The target is the probable RNA-binding protein PA4753 from Gammaproteobacteria.

Target sequence: MALTQEQKKQFKSIGHHLKPVLIVAENGLTEGVLAELERALNDHELIKVKLALAERDDRRALLDELCAQSRSDLVQSIGKMALVYRKNPKPNKNLSNISRFAGI

Starting minibinder sequence: NHEEEEEEEEGEADPDYFMRYIRFLMREAGGGNAEEIVAMQLIEYMDEEFLERQIRRMRRRGSARNLRYARFLEWVLRLMRRMAQ

In silico complex, binder last:
């Protein structure tokens, strides 16, 4: 299940091109946030999220819970942003960031 | 107490990656005001503690490239602090 170092390197390179598609704030992982997160991971597989909490420890706790509940893997954190990945066995090639940025 | 927390955070971008990210943002912005555009983006997505850790890591490494980026980030921090007042 764990990402290989080669996958992380590839995904980090793709990450340069991504903007956050989801902002998670003080209300945390609400039903609406989780639904949007599920849709984004299914569509794009690799996404960037913004953790709009002031305290670093709060952002890390939220990130850990986000990955656990969405069954995604943390690729990298950068300040308030995190890059997370979940493979879709039948991805839409037009939406998946893995497909869209293949070969970069 | 910041001393133990300043060294690193698991999964956090390392200085080499962060410098490449900044370079990418500079190229994307283009033009004579690219540094200002990138600074505003960094203020949006980063926090002071993260930037301070990156600066310390870059200064510890000490190459000309690392020091150039550290100076840029120190300027971003000054902007960030001024905007907070």

All structures described here are computed models, and the binding outcomes drawn from them are predictions rather than measurements.

The first swap, D47L, is predicted to compromise affinity severely. Asp47, in a binder loop, forms a salt bridge with the target's Arg59. Leucine has no charge to sustain that pairing, and the variant finds no reliable binding orientation. The starting design remains the template, the best design so far and the basis for the next swap.

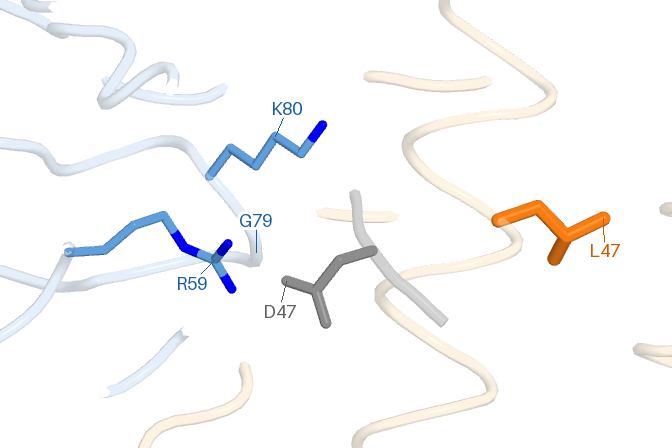
D47L overlaid on the template's pose near target Arg59, Gly79 and Lys80, with the old side chain gray, the new one orange and target residues blue. Only one of the repeated predictions is pictured each time, with dashes for its possible hydrogen bonds; the text follows the consensus of the predictions, so the two can differ.

When D47K is introduced into the template, predicted binding is greatly weakened. Lysine puts a positive charge where aspartate complemented the target's Arg59, and again no dependable complex emerges. With both replacements rejected, the position appears to need its negative charge.

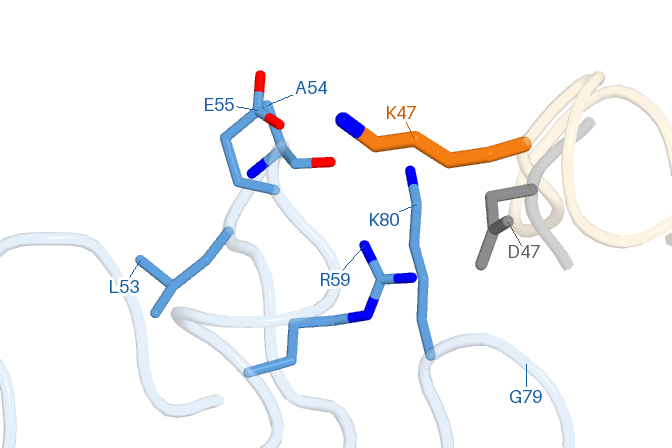
D47K overlaid on the template's pose near target Glu55, Arg59 and Lys80.

The computed effect of G11N on binding is favorable. Gly11, in a binder loop, makes a backbone-to-backbone hydrogen bond with the target's strand residue Ser77. Asparagine keeps it and adds packing against target Leu74, a plausible source of the gain. Nearby, binder Glu10 replaces Glu9 as the salt-bridge partner of target Arg56. This variant becomes the template.

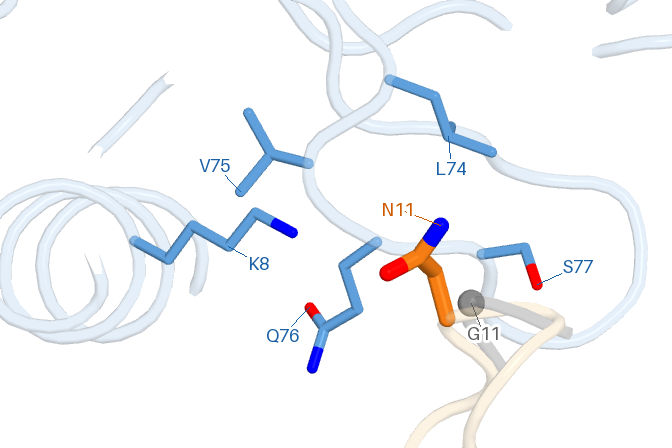
G11N beside target Lys8, Leu74 and Ser77.

With Y17H, the binder is expected to hold the target far less firmly. Tyr17, on the binder's first helix, lies against target Lys12, His16, Gln76 and Ile78, and hydrogen-bonds to His16, Gln76 and the Lys12 backbone. Histidine retains only the packing against Lys12, probably because it is too short to span the site, and is not kept.

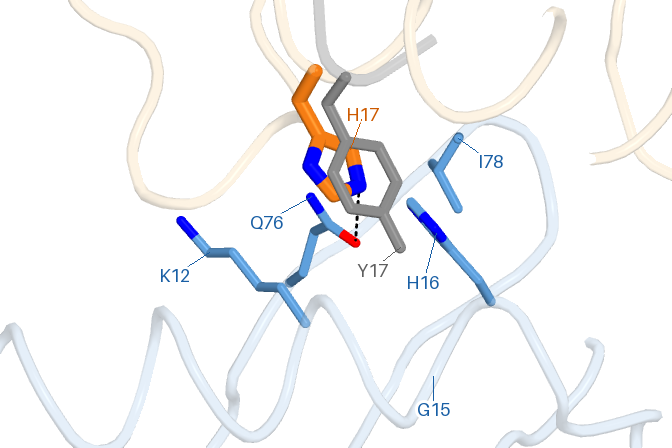
Y17H among target Lys12, His16, Gln76 and Ile78.

With F24V, affinity is predicted to increase. Phe24, also on the first helix, rests against target His16 and His17, whereas valine reaches only His16. The surroundings adjust: binder Arg20 now meets His16, Tyr17 loses its hydrogen bond to that residue and Tyr21 its packing there, and the bridge to target Arg56 returns to Glu9. A smaller side chain may let the helix settle better, although the contacts offer no clear explanation. The swap is carried forward.

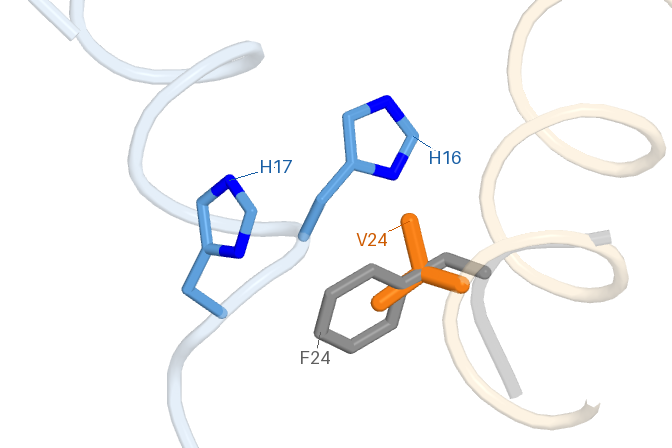
F24V facing target His16 and His17.

The Y17K swap sharply compromises modelled affinity. The binder's tyrosine still packs against target Lys12, His16 and Gln76 and hydrogen-bonds to Lys12 and Gln76; with lysine, the binder cannot be placed with any certainty. A flexible cation is presumably a poor substitute for a ring beside Lys12, and Tyr17 stays.

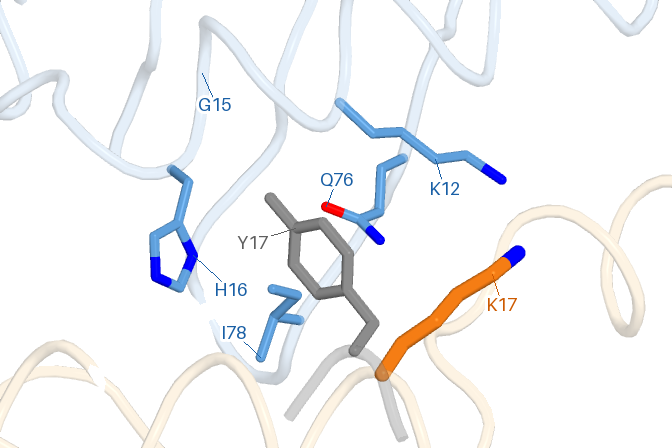
Y17K with target Lys12, His16 and Gln76.

When M46Q+R53Q is introduced, predicted binding is much weaker. Binder Met46, in a loop, touches the target's Ile78, while Arg53, on the third helix, sits near the like-charged target Arg56. The variant has no well-defined bound position and is dropped. Lost hydrophobic packing may outweigh any relief of repulsion, but the two swaps cannot be separated.

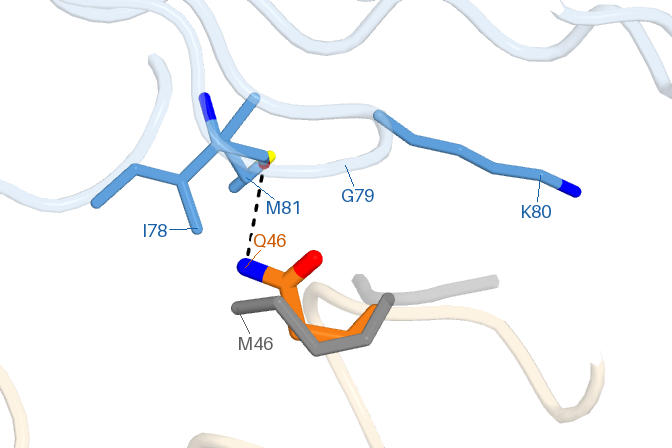
M46Q near target Ile78, Gly79, Lys80 and Met81.

The predicted effect of R20E+V24I is favorable. Both first-helix positions contact target His16 before and after, and binder Asn11 gains a hydrogen bond to target Lys8. Glutamate may suit this lysine- and histidine-rich surface better than arginine, and isoleucine may fill space that valine leaves open, though neither can be credited alone. Both enter the template.

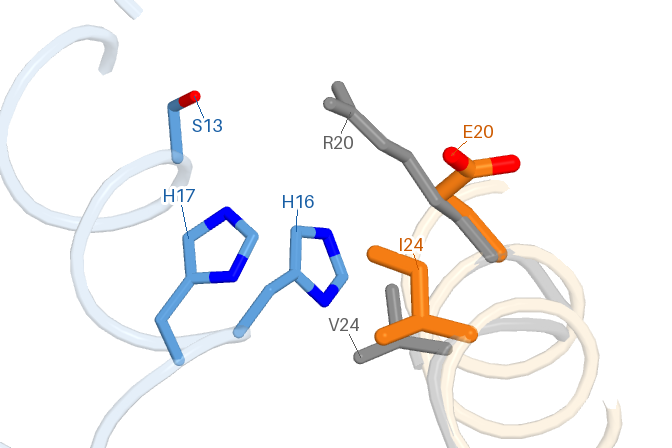
R20E+V24I opposite target Ser13, His16 and His17.

With E9D+Y21F, the modelled binder holds the target about as firmly as before. Shortening loop residue Glu9 removes its salt bridge to target Arg56, while phenylalanine on the first helix preserves Tyr21's packing against target Met81. Unless the effects cancel, neither that bridge nor the hydroxyl seems to matter much. The template is unchanged.

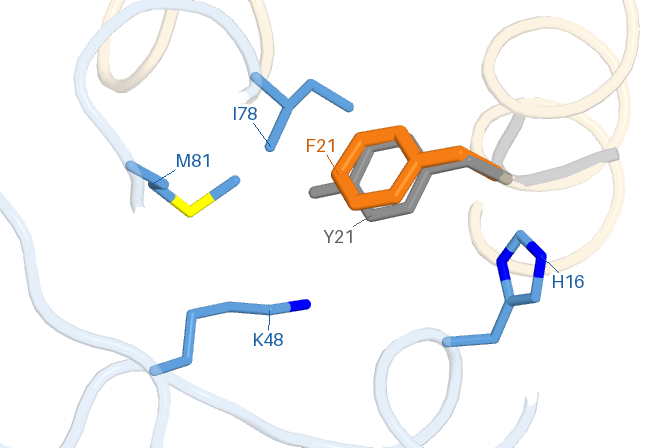
Y21F among target His16, Lys48, Ile78 and Met81.

In the case of E12S+F18Y, affinity is expected to fall steeply. Binder loop residue Glu12 only grazes target Ser77, whereas Phe18, on the first helix, presses against target Ile78. The variant yields no trustworthy complex and is discarded. A hydroxyl forced into a nonpolar contact is a plausible cause, although the serine may contribute.

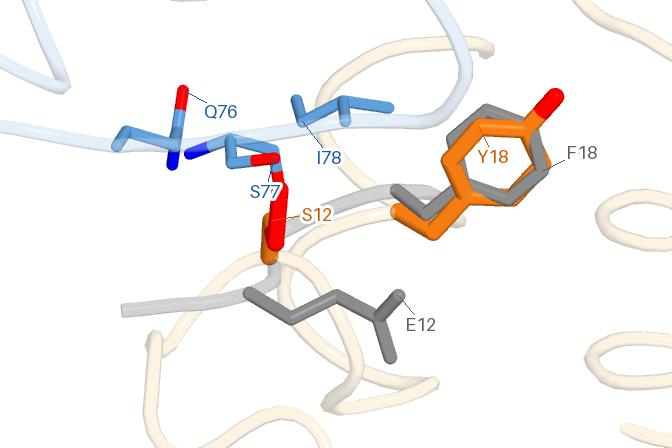
E12S+F18Y alongside target Gln76, Ser77 and Ile78.

The Y17L swap greatly compromises predicted affinity. Leucine still packs against target Lys12, His16 and Gln76, and its backbone bonds to His16, but tyrosine's hydrogen bonds to Lys12 and Gln76 disappear. Binder Asn11 trades its bond to target Lys8 for a backbone bond to Gln76. New packing of binder Tyr21 on target His16, and of Ile24 on His17, does not compensate. Tyrosine is retained, its ring and hydroxyl apparently supplying what hydrophobic bulk cannot.

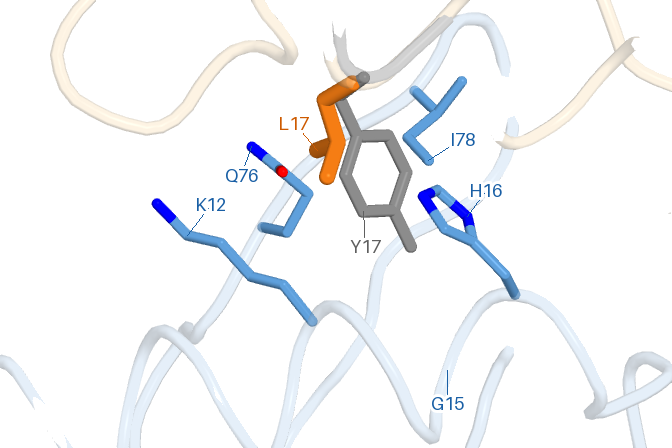
Y17L amid target Lys12, His16 and Gln76.

When N11R+E44R is introduced, computed binding is weakened. Binder Arg11 keeps the contacts with target Leu74 and Ser77 and gains a salt bridge to Asp64, but loses the Lys8 bond and approaches the positive Arg60. On the binder's second helix, Arg44 preserves a backbone bond to target Lys50 while turning a salt bridge with it into a like-charge pairing. Repulsion at either site could be responsible, and neither swap is kept.

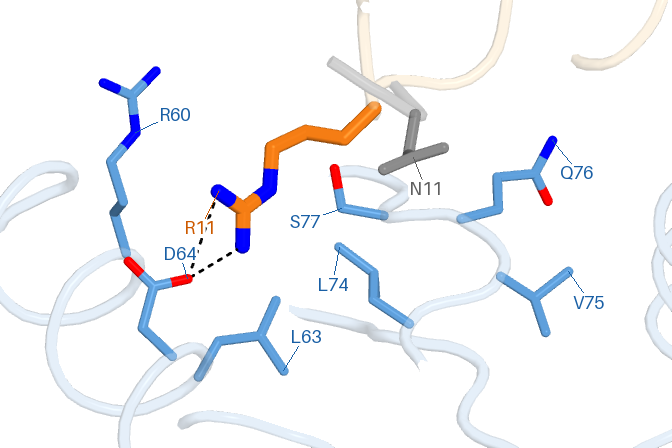
N11R near target Arg60, Asp64, Leu74 and Ser77.

The modelled effect of F50H is strongly unfavorable. Phe50, on the binder's third helix, covers target Ile78 and Gly79. Histidine does the same, and binder Glu49 even gains a salt bridge to target Arg56, so the contacts alone do not explain the loss. The smaller, more polar ring probably suits this nonpolar patch poorly. Phe50 remains.

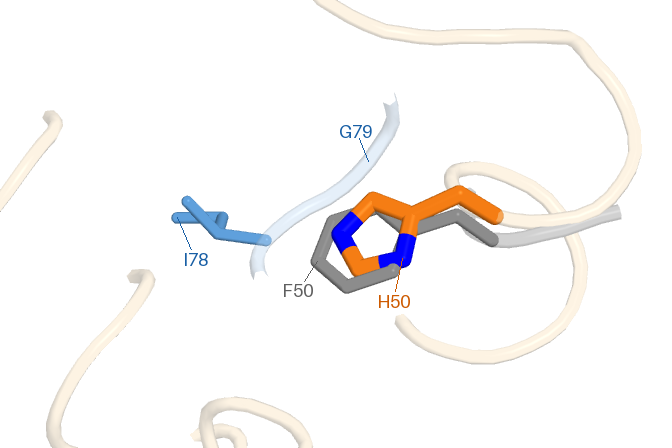
F50H against target Ile78 and Gly79.

With Y21Q+F50Q, the binder is predicted to hold the target far less firmly. Flexible amides replace the rings through which binder Tyr21 meets target Met81 and Phe50 meets Ile78 and Gly79, and no convincing bound arrangement results. The pair is rejected. Its failure fits a need for a nonpolar ring at position 50, but leaves the share of position 21 unknown.

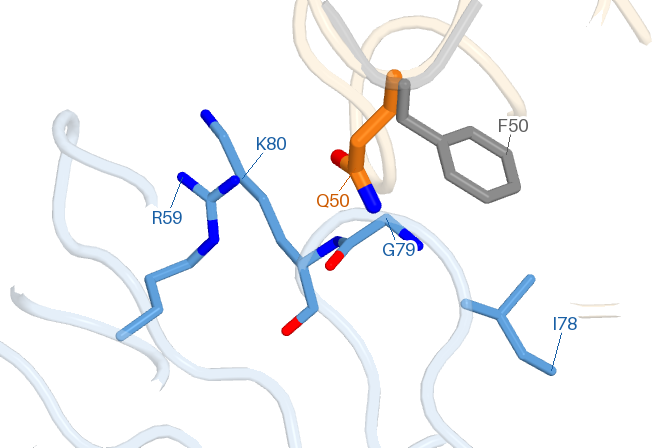
F50Q overlaid on the template's pose near target Arg59, Ile78 and Gly79.

Following I24V+Y45I, affinity is expected to decrease markedly. Tyr45, on the binder's second helix, packs against target Pro20, Lys50 and Met81; isoleucine keeps only the Met81 contact and the backbone bond to Lys80. Binder Val24 merely brushes target His16 and His17, where Ile24 packed against His16. Since valine served in an earlier template, losing the tyrosine is the likelier cause, though it is not tested alone. The template stands.

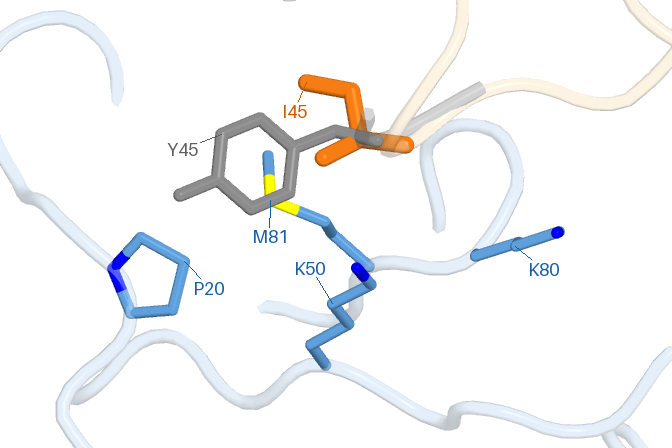
Y45I with target Pro20, Lys50, Lys80 and Met81.

The E7N swap essentially spares predicted affinity. Neither side chain at this binder loop position makes lasting contact with the target, and a new salt bridge between binder Glu9 and target Arg60 brings no evident benefit. The swap is not adopted.

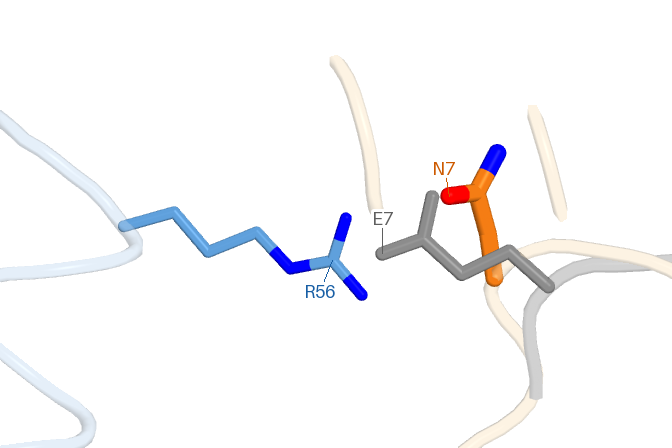
E7N shown with target Arg56.

When F18N is introduced, modelled binding is drastically weakened. A small polar amide replaces the binder ring that rests on target Ile78, and the variant has no credible docking position. Together with the variant containing F18Y, this suggests that the site needs a large, wholly nonpolar side chain. Phe18 is kept.

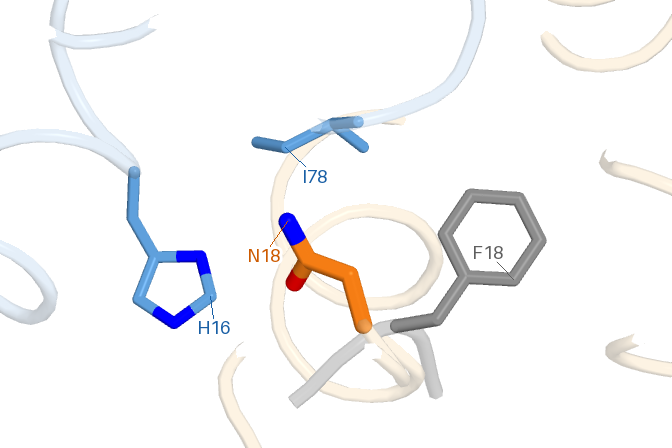
F18N overlaid on the template's pose near target His16 and Ile78.

The best design overall is therefore G11N+R20E+F24I, with position 24 reached by way of valine. It is predicted to bind far better than the starting design, and its interface is modelled with confidence.

Final sequence: NHEEEEEEEENEADPDYFMEYIRILMREAGGGNAEEIVAMQLIEYMDEEFLERQIRRMRRRGSARNLRYARFLEWVLRLMRRMAQ

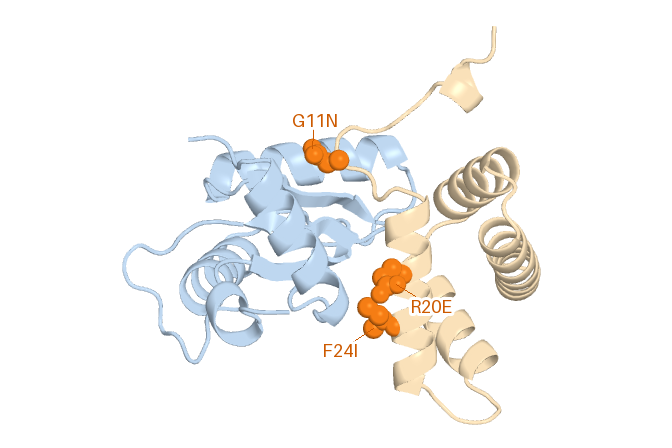
The final complex, with the target pale blue, the binder pale orange and side chains that differ from the start as orange spheres.

Against this target, the predictions favor a binder that covers Ile78, Gly79 and Met81 with hydrophobic side chains, here Phe18, Met46, Phe50 and a ring at position 21, where tyrosine and phenylalanine both seem acceptable. They favor tyrosine at binder position 17, combining packing with hydrogen bonds, and probably a large aromatic at 45. Backbone bonds from binder Asn11 and Ala13 to target Ser77, and from Tyr45 to Lys80, accompany this core. At its edge, asparagine is preferred to glycine at binder position 11, and a branched aliphatic residue to phenylalanine at 24.

The target's largely positive rim appears to favor acidic partners, above all binder Asp47 for target Arg59. The final model also pairs binder Glu44 with Lys50 and Glu28 with Lys19, and sets Glu20 against His16, while Glu7 and Glu9 seem more tolerant of change. The predictions argue against placing positive charges opposite that rim, making the contacts with target Ile78 more polar, or giving up the binder's Tyr17.